Shaping a nanobody to a helical face of a DUF3347 protein

A methionine, greasy and flexible, sits between a glycine and a lysine on a helix of our target, a DUF3347 domain-containing protein from Flavobacterium. The site around it mixes hydrophobic side chains with a run of acidic ones. All the structures and binding outcomes here are computational estimates, and none has been measured.

The target: MKKLLFVFVLSLFCLNAKSQDILDVLTKEVCSCVNEKKEALKSSAAEQMQMQLGLCIVSSYSNHEKEVTAKYGDIMETEGAMEKLGSDVGMKMVGICPDLLMMFADMDAAEAEAEESPVLTMEGKIVEIKSEQFLTVIVKDNSGRNHTLLLLTFFEDSNLLIENKLKKNDKVSVQYWEQEFYDPKAKDFRYYKGIQGIKKI

The starting nanobody: QVQLQESGGGLVQAGGSLRLSCAVSGIIFSELDFYWYRQAPGKQRELVAIIVGEDGTLYADSAKGRFTISRDNTKNTVYLQMDNLKPEDTAVYYCNAKKGFTKYWGQGTQVTVSS

The predicted pose of the binder on its target:
Amino acid sequence: MKKLLFVFVLSLFCLNAKSQDILDVLTKEVCSCVNEKKEALKSSAAEQMQMQLGLCIVSSYSNHEKEVTAKYGDIMETEGAMEKLGSDVGMKMVGICPDLLMMFADMDAAEAEAEESPVLTMEGKIVEIKSEQFLTVIVKDNSGRNHTLLLLTFFEDSNLLIENKLKKNDKVSVQYWEQEFYDPKAKDFRYYKGIQGIKKI
Amino acid sequence: QVQLQESGGGLVQAGGSLRLSCAVSGIIFSELDFYWYRQAPGKQRELVAIIVGEDGTLYADSAKGRFTISRDNTKNTVYLQMDNLKPEDTAVYYCNAKKGFTKYWGQGTQVTVSS
């Protein structure tokens, strides 16, 4: 009785599935595929995530090759077909699995943040520490060049500088960023180095 | 050379409105999906709104009911209409476009909402 009713209900849902667009079917399969992988993907690089989404699309297409080939051509040989399929699936994801689409969008933002503000690193010896309008550290790098670095923002180890725990001739590793600012004394735009981390080595 | 150029940012009082624009060049505009993001000082960049195709829109909870994403294919421009602005909406706003797996970013426009 319960098994017969369960089979009857499943048959009704399967009959309704025949009226679905092939893109709806593909998108539901892609959403299921990605959802199975999402916990593992949270620890992956953004490039690996894009590959996994692509593999889910290819896996879904392989289940429906005749219908997909009729609509898009052979996606492995037709230029632009994979991109068109991916775009069309993305459009359907808005209605079918919006939370997964938003998850990918958030990960794209995190990737962009990592790429836009490169932190540079140098090793060297402190030549001078000056306290004027800004705290300034002059570091001679391993090639013998002097670099002027400014304490402009707080960071975890900034107390080494604020509390005078570093001195001339200390060997340091410095994390820093570079940015162009208007310098009123020079009456020109100049590049400055801001300290983002420092440790004695 | 694909370029996204945001404009329309600025200083506005709380309760006010701004419309951001993202002008696109160097690629077929109609093939793109568009995203607006924002990044407040000291915070991670966060999604604000998505438009997929002509009218498939999604909004972050913080933007629902106040912000509207739209596109104009004749001007190759995407818009973010921001109404009833709050001080917590202060951020750099970024336009993002996607074609398949390829992503393009604008340089950002500053929005500052005074209390």
């Amino acid at each position: 009785m319960k098994k017969l009713l369960f089979v009857f209900v499943l048959s009704l849902f399967c009959l309704n599935a025949k009226s679905q667009d092939i893109l709806d079917v593909l998108t539901k399969e892609v959403c299921s595929c990605v959802n199975e992988k999402k916990e593992a993907l949270k620890s992956s690089a953004a490039e690996q995530m894009q590959m996994q989404l692509g593999l889910c699309i290819v896996s879904s297409y392989s289940n429906h090759e005749k219908e997909v080939t009729a609509k898009y051509g052979d996606i492995m040989e037709t230029e632009g077909a994979m991109e068109k399929l991916g775009s069309d699936v993305g459009m359907k994801m808005v209605g079918i699995c919006p939370d997964l689409l938003m998850m990918f969008a958030d990960m794209d933002a995190a990737e962009a943040e990592a790429e836009e503000s490169p932190v540079l690193t140098m090793e060297g010896k402190i030549v001078e520490i000056k306290s004027e309008q800004f705290l300034t550290v002059i570091v001679k790098d391993n090639s013998g060049r002097n670099h002027t670095l400014l304490l402009l923002t707080f960071f975890e180890d900034s107390n080494l500088l604020i509390e005078n725990k570093l001195k001339k001739n200390d060997k340091v590793s410095v994390q820093y960023w570079e940015q162009e600012f208007y310098d009123p004394k020079a009456k020109d735009f100049r590049y400055y180095k801001g300290i983002q981390g420092i440790k004695k080595i | 050379q694909v370029q996204l150029q945001e404009s329309g940012g600025g200083l506005v009082q709380a309760g006010g409105s701004l419309r951001l624009s993202c002008a696109v060049s160097g690629i077929i505009f109609s093939e793109l999906d568009f995203y607006w993001y924002r990044q407040a000082p000291g915070k991670q960049r966060e999604l604000v709104a998505i438009i997929v195709g002509e009218d498939g829109t999604l909004y972050a909870d913080s933007a629902k009911g106040r912000f509207t994403i739209s596109r104009d294919n004749t001007k190759n421009t995407v818009y973010l209409q921001m109404d009833n602005l709050k001080p917590e909406d202060t951020a750099v706003y970024y336009c993002n476009a996607k074609k398949g797996f390829t992503k393009y970013w604008g340089q950002g426009t500053q929005v500052t909402v005074s209390s």

Numbering runs sequentially along each chain, without an antibody scheme. Every mutation is in the nanobody, and each candidate is built on the best design so far and compared with it.

Would you expect I28->T + G56->A + K103->S to loosen the nanobody's hold? I28 in CDR1 has no stable contact, G56 in CDR2 grazes the target's V94, and K103 in CDR3 forms salt bridges with its D108 and E111. No, the predicted hold is about unchanged, so the starting design stays. T28 remains free, A56 rests against V94, and S103 hydrogen bonds to D108. These gains may offset the lost salt bridges and a lost contact between the nanobody's R45 and the target's E113.

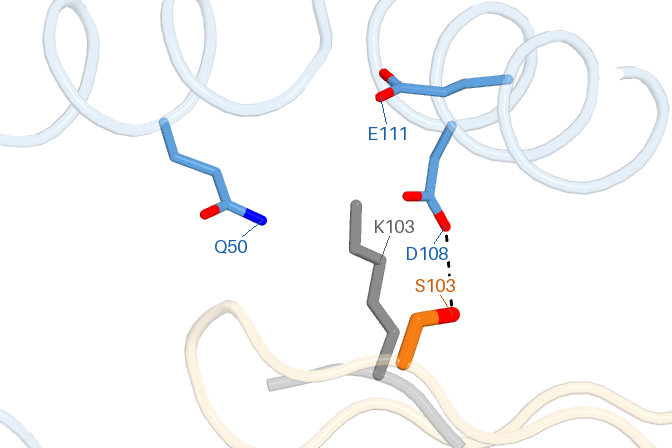
K103->S near the target's Q50, D108 and E111, with the old side chain gray, the new one orange and target residues blue. Each close-up shows one of several predicted models, with close polar atoms joined by dashes; the description keeps to bonds found in a majority of the models.

Does Y35->W, in CDR1, bind more tightly than the tyrosine that rests on the target's A105? No, it is predicted to bind far less tightly and is dropped. No reliable pose emerges, perhaps because the larger ring has too little room.

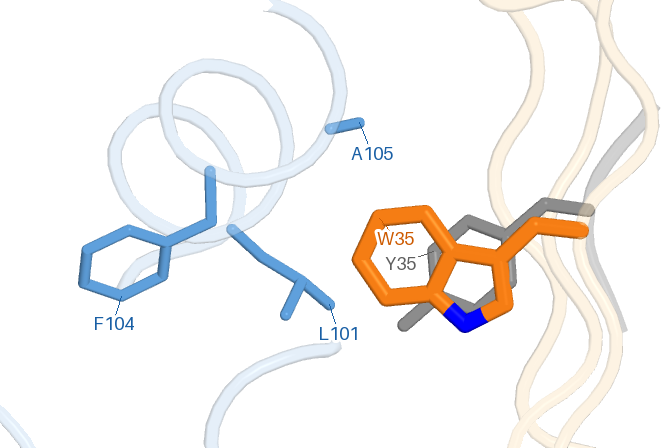
Y35->W near the target's L101, F104 and A105.

L58 in CDR2 lies against the target's V94 and P98. With L58->W, would the nanobody lose grip? Yes, its modelled grip loosens greatly, and leucine stays. The candidate has no trustworthy pose, though a patch that fits leucine could plausibly be crowded by tryptophan.

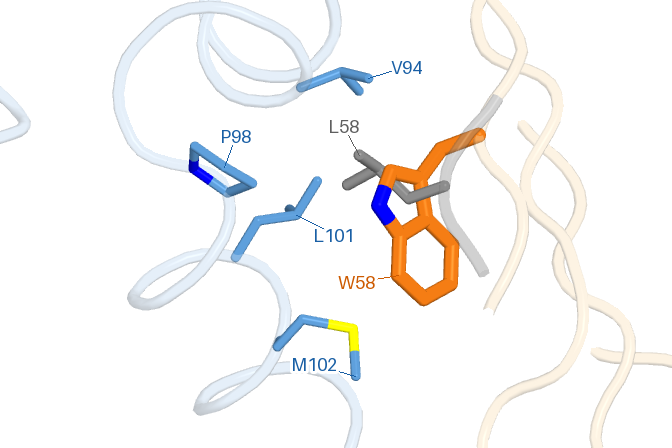
L58->W near the target's V94, P98, L101 and M102.

Would you expect L58->P, replacing that same leucine over V94 and P98, to loosen the hold? Yes, the computed hold loosens, and proline is rejected. P58 makes no lasting contact, although the nanobody's F101 picks up the target's G86. Proline probably lacks leucine's reach and may strain the backbone.

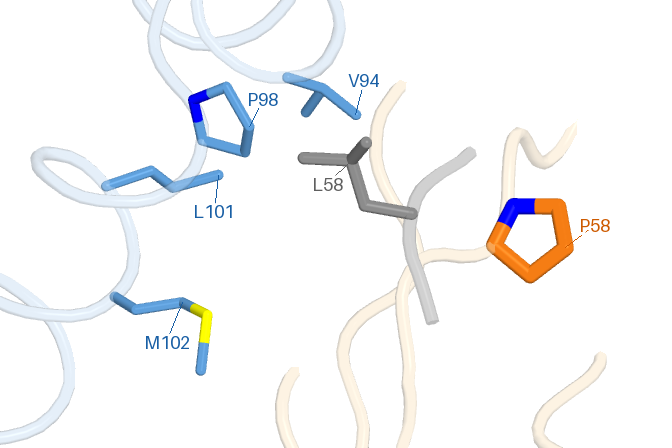
L58->P near the target's V94, P98, L101 and M102.

Does L58->V + K98->L + F101->L bind more tightly? Besides L58's contacts, this alters two in CDR3: K98's salt bridge to the target's D108 and F101's packing on its L53. No, predicted binding is far weaker, and none of the three is kept. With no dependable pose, we cannot separate the loss of a charge from the shrinking of two hydrophobic side chains.

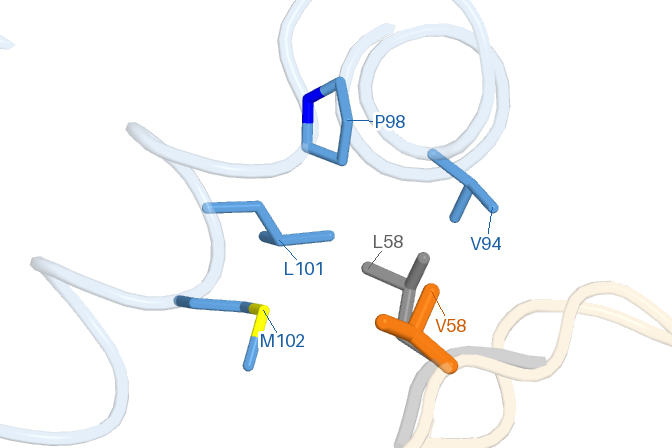
L58->V near the target's V94, P98, L101 and M102, with the two designs superimposed.

V52 in CDR2 sits against the target's M91 and V94. Would V52->T cost the nanobody grip? No, its predicted grip tightens, and this becomes the best design so far. T52 touches the same pair, while the nanobody's L58 loses V94, so the contacts do not explain the gain. Threonine keeps valine's shape but adds a hydroxyl, which may suit a partly exposed spot.

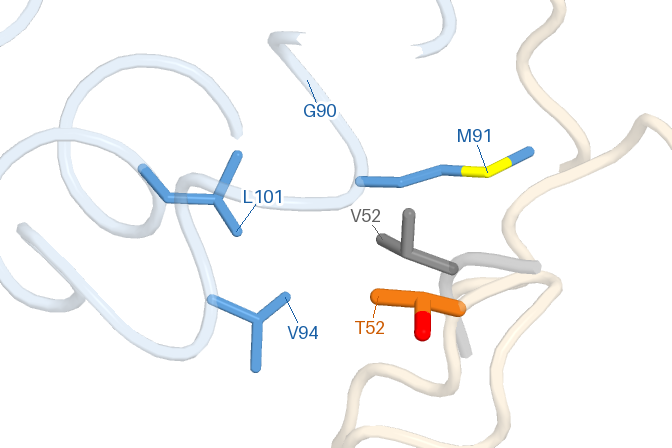
V52->T near the target's G90, M91, V94 and L101.

Would you expect T52->V + G56->A + K103->N to loosen the hold? T52 lies on the target's M91 and V94, G56 brushes V94, and K103 pairs with D108 and E111. Yes, the modelled hold loosens, so T52 stays. V52 keeps both contacts and A56 meets V94, but N103 hardly reaches D108, the pose shifts, and the nanobody's K98 stops packing against D108. Undoing the threonine and losing K103's salt bridges could both contribute.

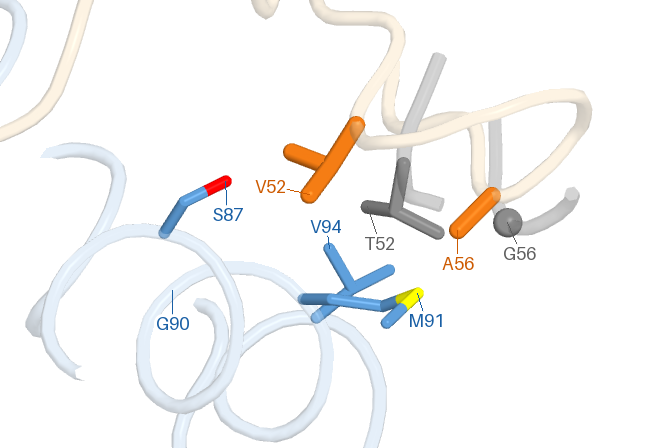
T52->V + G56->A near the target's S87, G90, M91 and V94.

With T52 in place, does Y35->W bind more tightly than the tyrosine on the target's A105? No, it is again predicted to bind far less tightly, and tyrosine stays. W35 reaches both L101 and A105 on the target, but the nanobody's I50 loses L101 and its K98 no longer packs on D108. The extra bulk seems to come at the expense of other contacts.

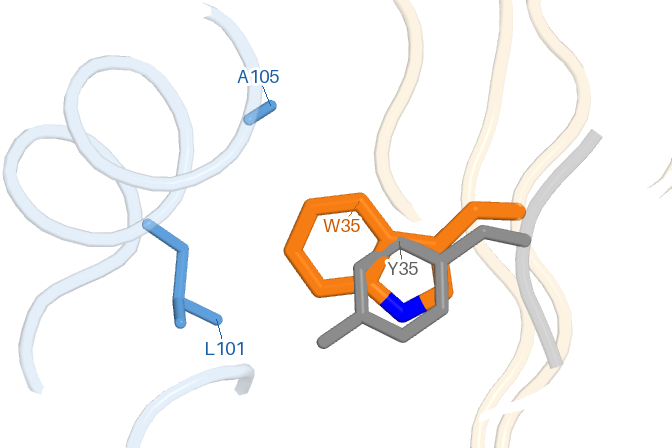
Y35->W near the target's L101 and A105.

S30 in CDR1 only skims the target's M91. Would S30->M lose grip? No, the computed grip stays about the same, and the mutation is not kept. M30 finds no stable partner, so its hydrophobic length apparently goes unused.

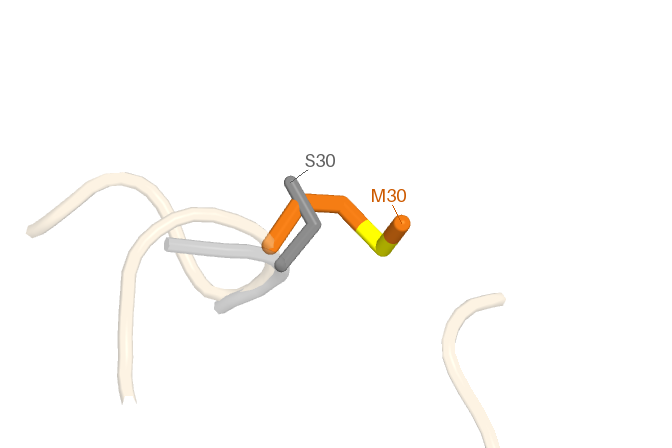
S30->M, with no target residue close enough to be drawn.

Would you expect S30->P, at that same glancing contact with M91, to loosen the hold? No, the predicted hold is essentially unchanged, and serine remains. P30 also stays clear of the target, suggesting a tolerant position outside the main interface.

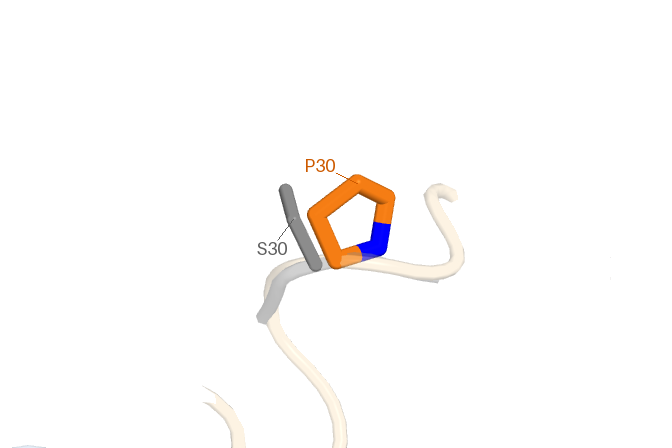
S30->P, with no target residue close enough to be drawn.

D33 in CDR1 presses against the target's M91. Does D33->H bind more tightly? No, it is predicted to bind far less tightly and is discarded. H33 keeps M91 and hydrogen bonds to the target's S87, including its backbone, but the pose shifts. Accommodating a rigid ring may cost more than those bonds return.

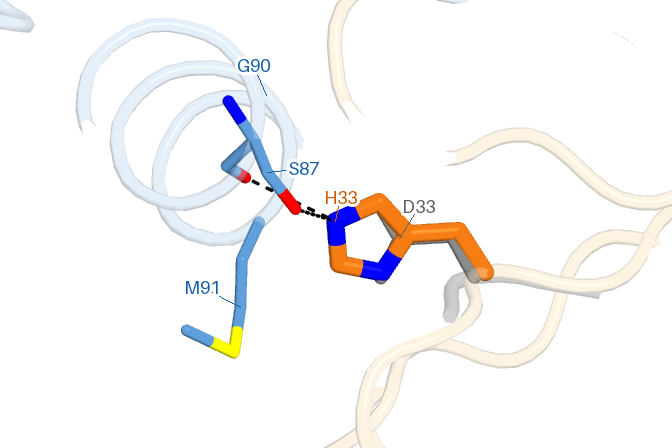
D33->H near the target's S87, G90 and M91.

G53 in CDR2 just brushes the target's M91. With G53->S, would the nanobody lose grip? No, its modelled grip is much the same, so glycine stays. Serine's contact is equally faint, which probably leaves it little to add.

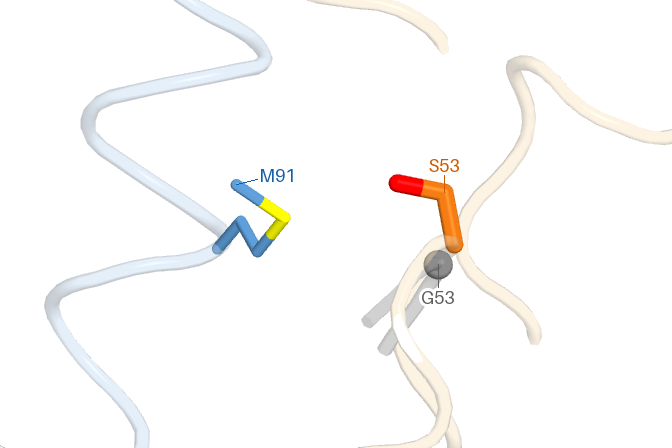
G53->S near the target's M91.

Would you expect D33->M + G100->F + T102->S to loosen the hold? D33 touches the target's M91, while in CDR3, G100 grazes its E83, G86 and S87, and T102 grazes E83. No, the predicted hold tightens, and all three carry forward. M33 spreads over the target's G90, M91 and L101. F100 lies on its I57, E83 and G86, with a backbone hydrogen bond to S87, and S102 makes no stable contact. Glycines leave open patches on a helix that hydrophobic side chains can cover, a plausible explanation, though no mutation can be credited alone.

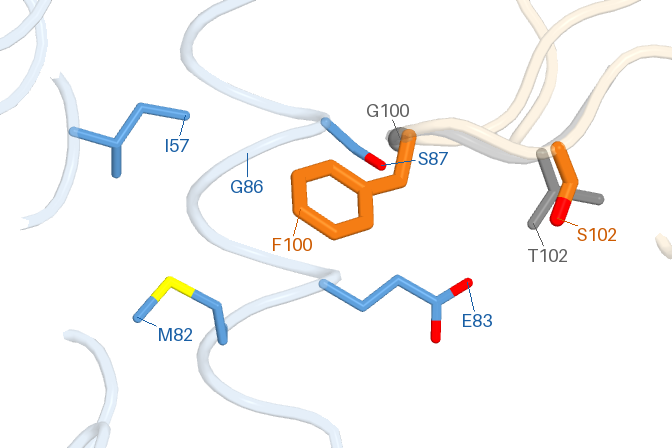
G100->F + T102->S near the target's I57, M82, E83, G86 and S87.

Does G53->D + E54->G + D55->Y bind more tightly? Of these CDR2 residues, only G53 touches the target, lightly, at M91. Yes, it is predicted to bind more tightly and becomes the best design so far. D53 still only skims M91 and G54 stays clear, but Y55 settles against the target's L23, M91 and K92. An aromatic ring suits those long carbon chains and may drive the gain, although it is not tested alone.

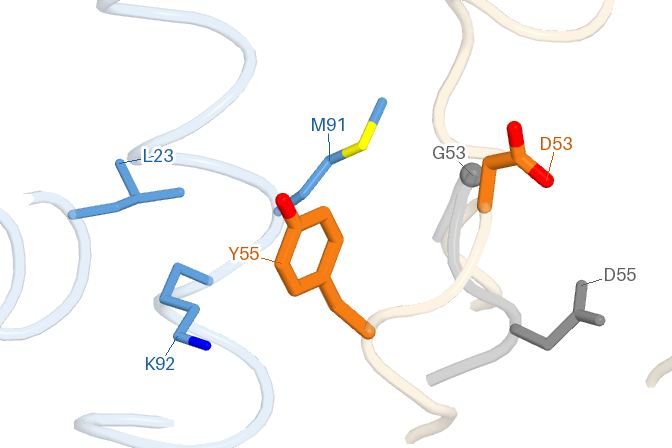
G53->D + D55->Y near the target's L23, M91 and K92, with the two designs superimposed.

Would T52->I + D53->G + Y55->T lose grip? T52 rests on the target's M91 and V94, D53 brushes M91, and Y55 covers L23, M91 and K92. Yes, the computed grip loosens greatly, and the candidate is dropped. I52 adds the target's G90, but G53 and T55 make no lasting contact. The nanobody's M33 also loses the target's M91 and L101, and its I50 loses L101. Removing the ring probably hurts, and the larger isoleucine may displace its neighbors.

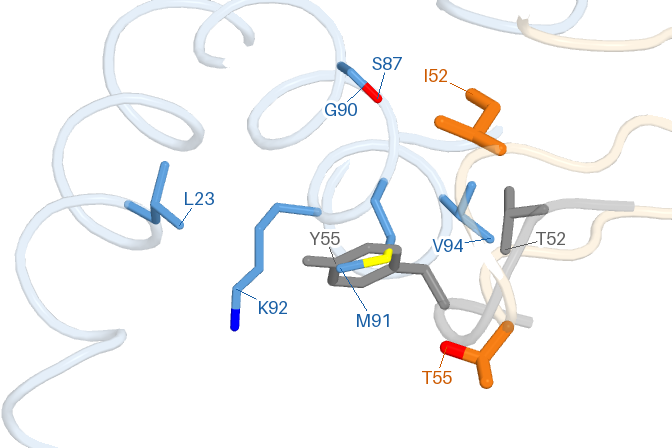
T52->I + Y55->T near the target's L23, S87, G90, M91, K92 and V94.

The best design overall carries D33->M + V52->T + G53->D + E54->G + D55->Y + G100->F + T102->S. It has a confidently modelled interface and is predicted to bind far better than the starting nanobody.

Its sequence: QVQLQESGGGLVQAGGSLRLSCAVSGIIFSELMFYWYRQAPGKQRELVAIITDGYGTLYADSAKGRFTISRDNTKNTVYLQMDNLKPEDTAVYYCNAKKFFSKYWGQGTQVTVSS

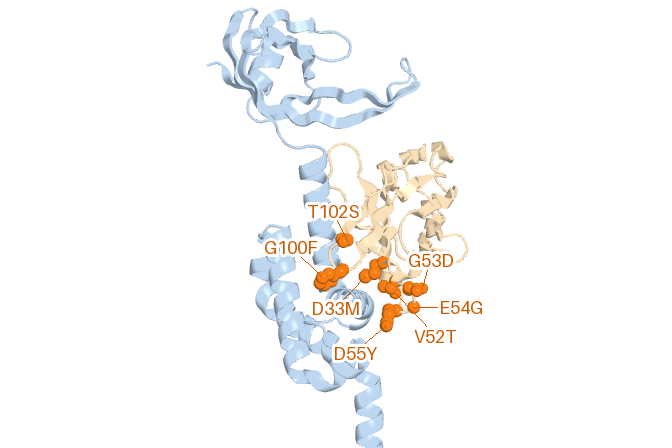
The final complex, with the target pale blue, the nanobody pale orange and side chains that differ from the start as orange spheres.

So what does this target want? The predictions favor surrounding its M91 with a flexible hydrophobic side chain at nanobody position 33, a threonine at 52 and an aromatic ring at 55. They also favor a design with phenylalanine at 100, covering the target's M82, E83 and G86. Of these choices, only the threonine is supported by a single mutation.

The favored designs keep Y35 on the target's A105 and L58 on its V94 and P98, while their lysines K98 and K103 meet the acidic D108 and E111, though K103 can be traded in one combination. The nanobody's framework residues Y37, R45, L47 and W105, never varied here, cover the target from M102 to E116. The predictions argue against tryptophan at nanobody positions 35 and 58, proline at 58 and histidine at 33, and show little to gain at 30.